# Substitutions in a minibinder against a Panagrolaimidae PID domain-containing protein

The target is a PID domain-containing protein from Panagrolaimidae.

Target sequence: MDQTKAPDDSHLMYFLGRLEIPPIIPKCLAEGETVRSTEERIIDNIECAQLSGNLPKNSKKSPLVAVNISHHDIKITSTQDKKVIDRIALHKVIQVVSYNDGFGNYNVIMLVQASGNTQCCYLLQSAIGDAADALCSEVTRVFSSIEQLASRSKQTQ

Starting binder sequence: MTPEEKVQELLKEFEAAYPPEERTESAFTYHAMIAFDELVEQFGEEGYEEHAAVIKKAVEEFKARQ

The two are predicted to dock like this:
Amino acid sequence: MDQTKAPDDSHLMYFLGRLEIPPIIPKCLAEGETVRSTEERIIDNIECAQLSGNLPKNSKKSPLVAVNISHHDIKITSTQDKKVIDRIALHKVIQVVSYNDGFGNYNVIMLVQASGNTQCCYLLQSAIGDAADALCSEVTRVFSSIEQLASRSKQTQ
Amino acid sequence: MTPEEKVQELLKEFEAAYPPEERTESAFTYHAMIAFDELVEQFGEEGYEEHAAVIKKAVEEFKARQ
Repeated sequence: MDQTKAPDDSHLMYFLGRLEIPPIIPKCLAEGETVRSTEERIIDNIECAQLSGNLPKNSKKSPLVAVNISHHDIKITSTQDKKVIDRIALHKVIQVVSYNDGFGNYNVIMLVQASGNTQCCYLLQSAIGDAADALCSEVTRVFSSIEQLASRSKQTQ
Repeated sequence: MTPEEKVQELLKEFEAAYPPEERTESAFTYHAMIAFDELVEQFGEEGYEEHAAVIKKAVEEFKARQ
């Protein structure tokens, strides 16, 4: 049976692409200068890439993917051929950000530790705000759960 | 078919596919995303913003009925 119903924890999003960036370094207050959060700086990188044509601004030509989150990884699967596009180990997830782009699109960025000193942003989008919010909330909840388990593991060693 | 008629059809299709105990906001969101993708696949970039508007209205109508 070709399932039109979601399995639990499956999130449908459009995958707009990924962008390697230099590491986001937390800003210290420097002599009364404006402090930009790591979240704002992540968004700035994505928007800059969209303006330069390195990432699309919307999902018009982007594939619909299913995002599944477990305590091991985040799996991104093409809905067309059911092939796994990517797997992201949860311990490599640095931060997740959701925001409205002001044009009716709801973006989720996953900041992921890449090889060496680089980081990678995964850009996901939905026309439905609740879809983006649910994904962001689940990643955050699972990330918090992993952090808690890691703390317990050190205690029991 | 008008945008309003498309919204009502989407809701009707959802109710036909999901028994009442399974009609959650997350289930409808999933259903709506599939329907949106089918419209984009059928029409390409033509009418993309109109399809998005219909889907957003359908989600709002579903939430209002809850």

All structures and outcomes here are computed predictions, plausible but untested by experiment.

## Step 1: Asp37Tyr + Lys56Ala

Asp37Tyr + Lys56Ala heavily underperforms the starting design in silico. Asp37, on binder helix 2, hydrogen-bonds to target Tyr14 and touches Leu64, while Lys56, on binder helix 3, hydrogen-bonds to the backbone of target Gly104. The variant cannot be placed reliably on the target. Tyrosine may be too bulky and alanine cannot reach that backbone, but their effects are not separated.

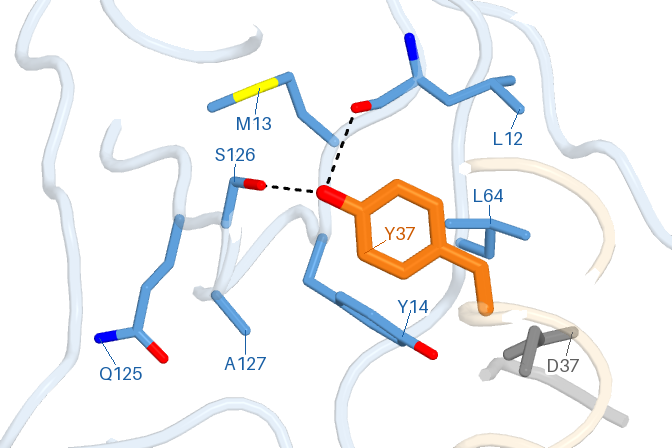
Asp37Tyr, with the old side chain in gray, the new one in orange, and target residues including Tyr14 and Leu64 in blue. In every panel, a dashed line is a polar contact in that particular model; the description keeps to bonds found in a majority of the models.

## Step 2: Tyr30Trp + Glu45Arg

Tyr30Trp + Glu45Arg is predicted to be very harmful, so the starting design remains the current lead. Binder Tyr30 rests against target Ala6 and Leu12, and Glu45, in a binder loop, forms a salt bridge with target Lys61 beside Lys60. No dependable binding mode emerges for the variant. Those lysines could repel arginine, though the larger ring at position 30 may also contribute.

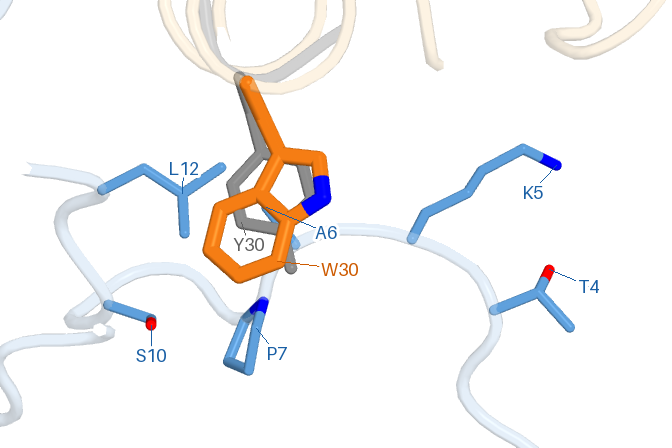
Tyr30Trp beside target Ala6, Pro7, Ser10 and Leu12.

## Step 3: Ser26Lys + Lys56Arg

Ser26Lys + Lys56Arg outperforms the starting design in silico and becomes the current lead. On binder helix 2, Ser26 has no stable partner, whereas Lys26 forms salt bridges with target Asp9 and Glu138. Binder Arg56 keeps the hydrogen bond to the backbone of target Gly104 and adds one to that of Ala127. Lysine offers reach and complementary charge, and arginine can donate hydrogen bonds in several directions, so either or both could supply the gain.

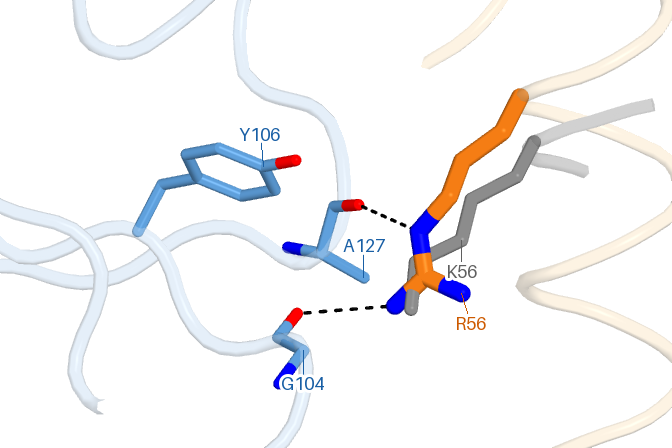
Lys56Arg with target Gly104, Tyr106 and Ala127.

## Step 4: Ala32Leu + Met33Phe

In silico, Ala32Leu + Met33Phe underperforms the current lead by a wide margin and is dropped. Binder Ala32 only grazes target Ile128, but its neighbor Met33 nestles among target Leu12, Tyr14, Ser126, Ile128 and Ala131. The variant's placement is uncertain. A rigid ring may not fit where flexible methionine does, and leucine could add crowding.

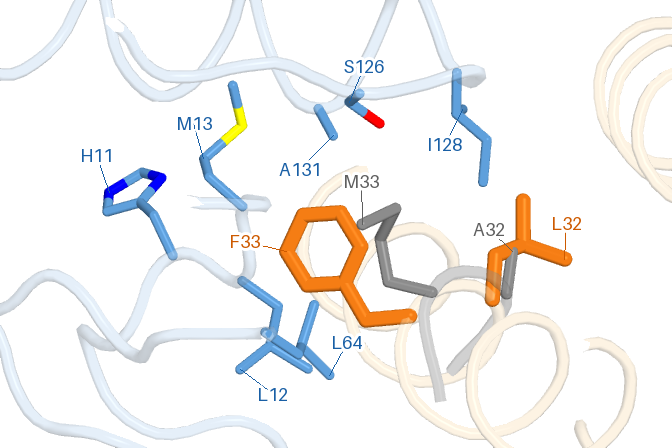
Ala32Leu + Met33Phe laid onto the earlier design's pose, near target Leu12, Ile128 and Ala131.

## Step 5: Val40Lys

Val40Lys is predicted to be harmful and is not kept. Val40, on binder helix 2, makes no lasting contact, while lysine reaches target Tyr14 and hydrogen-bonds to the backbone of Lys60 and Ser62. Packing shifts elsewhere: binder Thr29 trades target Ala131 for Ile128, binder Met33 loses target Tyr14, and binder Phe36 loses target Ala127. The new bonds may come at the expense of the helix's fit.

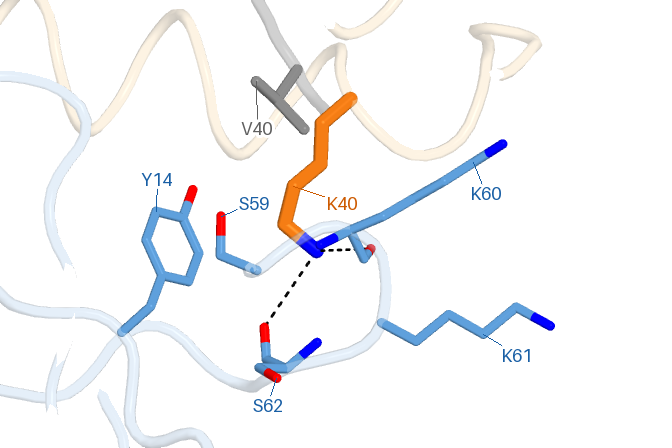
Val40Lys near target Tyr14, Lys60 and Ser62.

## Step 6: Ala27Phe + Met33His

Ala27Phe + Met33His underperforms severely in silico, leaving the current lead in place. Binder Ala27 has no consistent target contact, and the variant yields no trustworthy complex. Polar histidine plausibly suits target Leu12 and Ile128 less well than methionine does, although the added phenylalanine could share the blame.

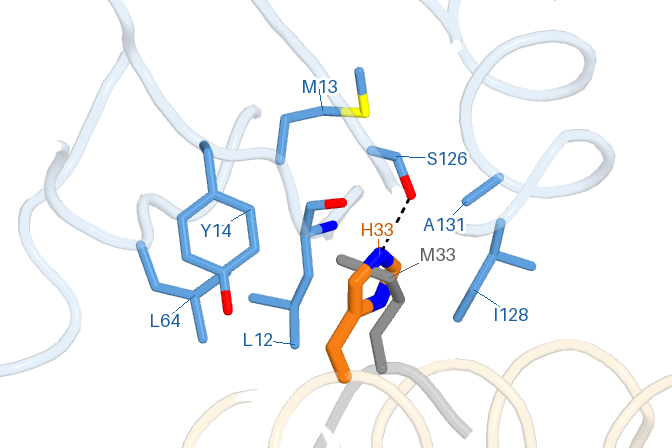
Met33His among target Leu12, Tyr14, Ile128 and Ala131.

## Step 7: Glu25Arg + Phe36Met

Predicted to be very harmful, Glu25Arg + Phe36Met is discarded. Binder Arg25 turns a like-charge approach to target Asp130 into a salt bridge. Binder Phe36 lies against target Tyr14 and Ala127, whereas methionine touches Ala127 and Ile128. Binder Glu45 and Tyr48 also lose their hold on target Lys60. Since the new charge pairing looks favorable, losing the aromatic ring is the likelier cause, but neither substitution is tested alone.

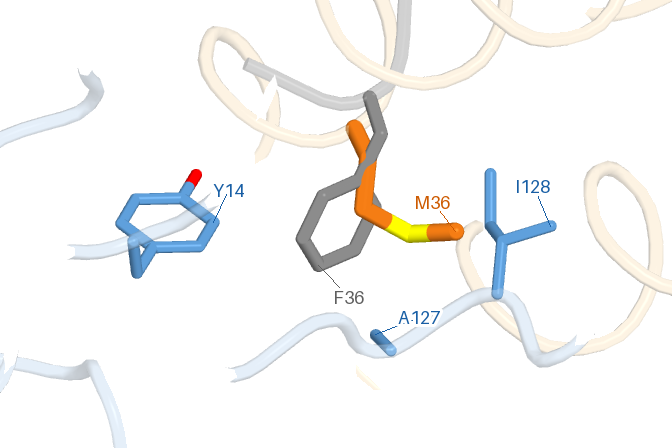
Phe36Met with target Tyr14, Ala127 and Ile128.

## Step 8: Phe36Leu + Asp37Glu

Phe36Leu + Asp37Glu greatly underperforms in silico and is set aside. Both original binder residues contact target Tyr14, one through its ring and the other through a hydrogen bond. Leucine stays hydrophobic and glutamate stays acidic, yet the variant finds no reliable orientation, suggesting that side-chain shape matters here.

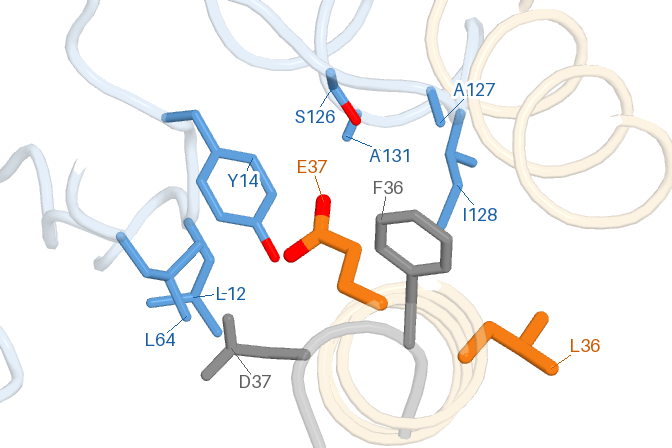
Phe36Leu + Asp37Glu superimposed on the earlier design's pose, with target Tyr14, Leu64 and Ala127.

## Step 9: Thr29Ile

Thr29Ile is predicted to be helpful and joins Lys26 and Arg56 in the current lead. This residue on binder helix 2 sits against target Asp130 and Ala131 both before and after, so the contacts alone do not explain the gain. Isoleucine keeps threonine's branching without the hydroxyl, and may cover the small nonpolar surface of target Ala131 better.

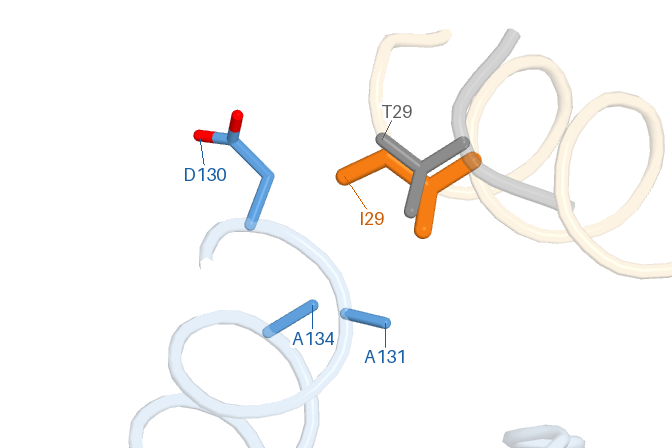
Thr29Ile beside target Asp130, Ala131 and Ala134.

## Step 10: Val40Lys

With Ile29 present, Val40Lys again underperforms in silico and is left out. Unlike valine, the lysine touches target Tyr14 and Lys60 and hydrogen-bonds to the backbone of Ser59 and Ser62. Among other shifts, binder Tyr30 loses target Ser10 and binder Met33 loses target Ala131. In both backgrounds, the added bonds seem not to repay the disturbed packing.

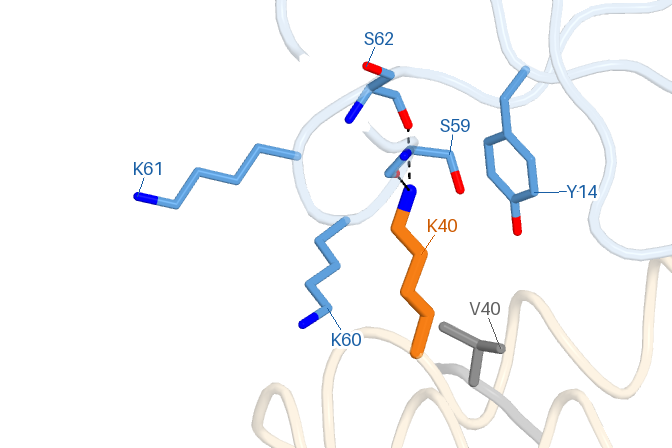
Val40Lys with target Tyr14, Ser59, Lys60 and Ser62.

## Step 11: Tyr30Trp

On its own, Tyr30Trp is predicted to be harmful, so tyrosine stays. Binder Tyr30 lies along target Ala6, Pro7, Ser10 and Leu12. Tryptophan keeps these partners and adds target Lys5 and His11, but binder Met33 parts from target Ala131. The bigger ring may nudge helix 2 out of its preferred position.

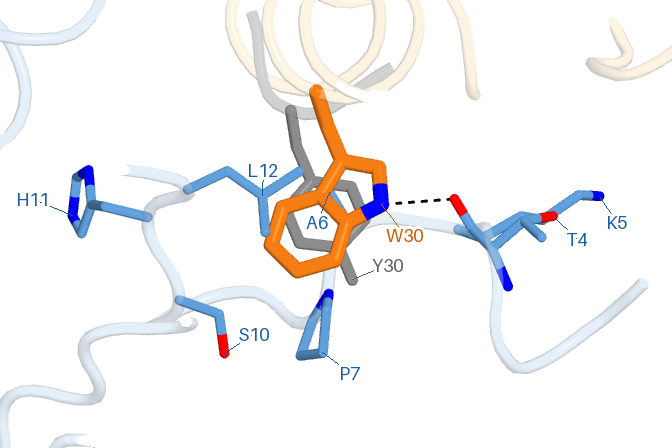
Tyr30Trp alongside target Lys5, Pro7, His11 and Leu12.

## Step 12: Tyr30His

Tyr30His also underperforms the current lead in silico and is rejected. Of tyrosine's partners, histidine retains only target Leu12, although binder Lys26 gains a hydrogen bond to the backbone of target Asp9. With both a larger and a smaller ring faring worse, tyrosine appears well sized for this surface.

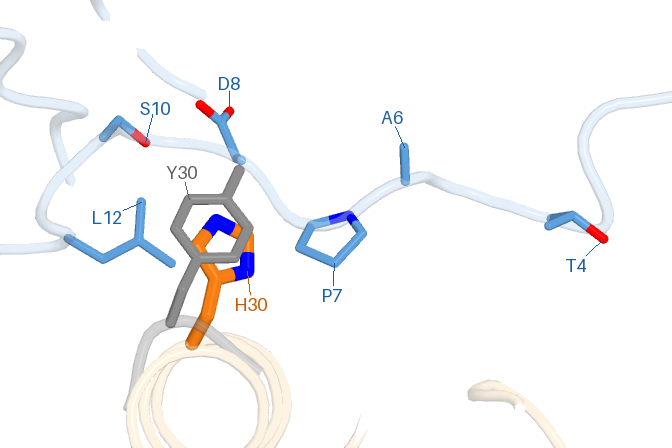
Tyr30His near target Ala6, Pro7, Ser10 and Leu12.

## Step 13: Tyr18Asn + Ala52Glu

Tyr18Asn + Ala52Glu is predicted to be harmful and is not carried forward. Tyr18, in a binder loop, leans on target Lys5, a contact asparagine gives up. On binder helix 3, Ala52 just brushes target Ala127 and Ile128. Glutamate presses against Ala127, which loses its contact with binder Phe36. The cost could come from the missing ring, from a charge beside nonpolar residues, or from both.

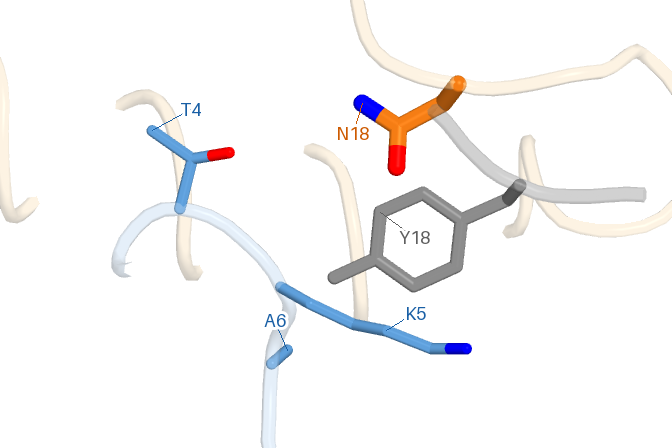
Tyr18Asn with target Thr4, Lys5 and Ala6.

## Step 14: Glu25Ile + Tyr30Trp

Glu25Ile + Tyr30Trp underperforms in silico, and the current lead stands. Binder Ile25 removes the like charge near target Asp130 but finds no steady partner. Binder Trp30 touches target Pro7, Ser10 and Leu12 without Ala6, and binder Met33 again loses target Ala131. Tryptophan is unfavorable alone, so isoleucine's own effect remains unclear.

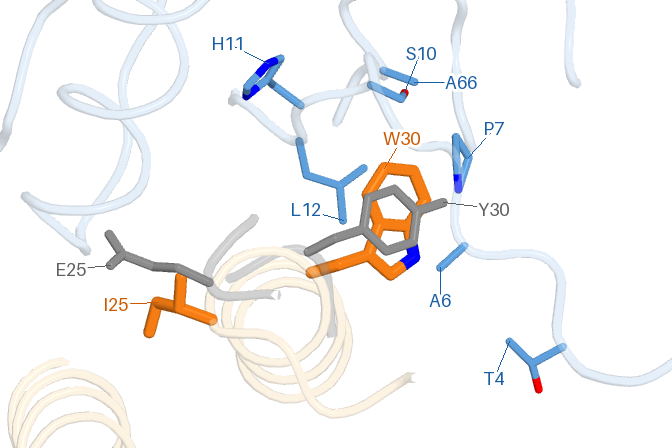
Glu25Ile + Tyr30Trp with target residues including Ala6, Pro7, Ser10 and Leu12.

## Step 15: Asp37Glu

Asp37Glu is predicted to be harmless but no real improvement, so the current lead keeps aspartate. Glutamate preserves the hydrogen bond to target Tyr14 and the contact with Leu64, and adds packing against Tyr14. This tolerance points to Phe36Leu, alone or in combination, as the likely problem in step 8.

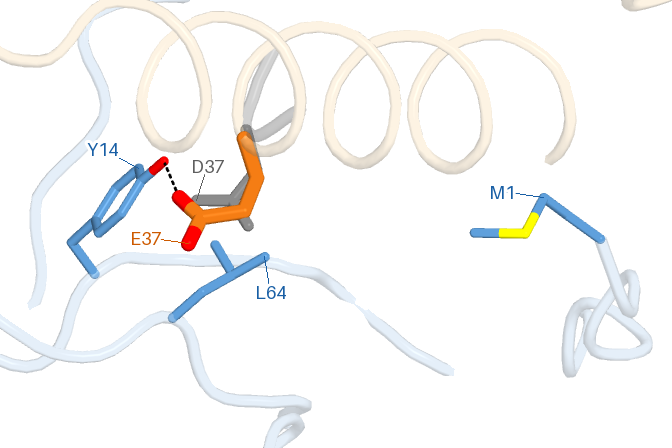
Asp37Glu beside target Met1, Tyr14 and Leu64.

## Step 16: Ala17Gly + Lys63Glu

Ala17Gly + Lys63Glu underperforms in silico and is not adopted. On binder helix 1, glycine loses alanine's faint contact with target Gln3 and Lys5. On binder helix 3, Glu63 replaces a salt bridge to target Asp130 with a like-charge approach. Repulsion is a plausible cause, though glycine may also loosen its helix.

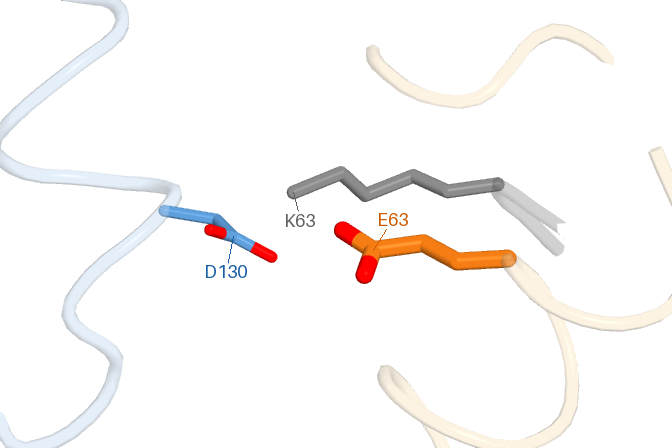
Lys63Glu next to target Asp130.

## Ser26Lys + Thr29Ile + Lys56Arg

The best design overall carries Ser26Lys + Thr29Ile + Lys56Arg. It far outperforms the starting design in silico, and its interface is predicted with confidence.

Final binder sequence: MTPEEKVQELLKEFEAAYPPEERTEKAFIYHAMIAFDELVEQFGEEGYEEHAAVIRKAVEEFKARQ

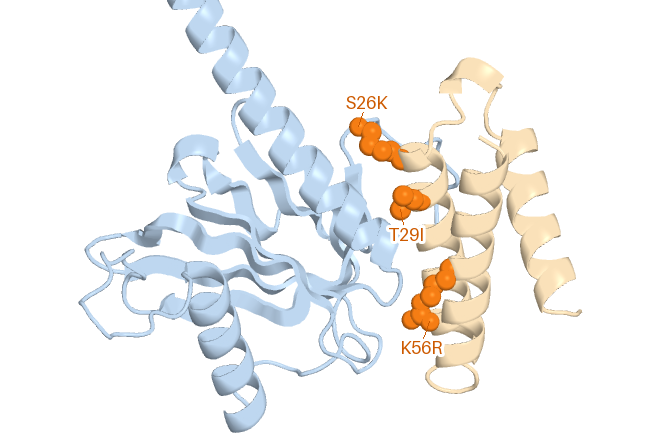
The whole final complex, with the target in pale blue, the binder in pale orange, and the side chains that differ from the start as orange spheres.

## What this target wants from a binder

The predictions favor a largely nonpolar face on binder helix 2: isoleucine at 29 against target Ala131, tyrosine at 30 along target Ala6 to Leu12, and flexible methionine at 33 between target Leu12 and Ile128. Target Tyr14 appears best served by an aromatic ring at binder position 36 and either acidic residue at 37.

Around this core, they favor positive binder side chains: Lys26 for target Glu138, Arg56 for the backbone of target Ala127, and Lys63 for target Asp130. The evidence for these, as for positions 33 and 36, comes from paired substitutions.

The predictions argue against lysine at binder position 40 and tryptophan or histidine at 30, and less directly against rings at 33 or 37 and like charges at 45 or 63. Extra contacts do not guarantee a better predicted design, particularly when the existing packing of helix 2 shifts to accommodate them.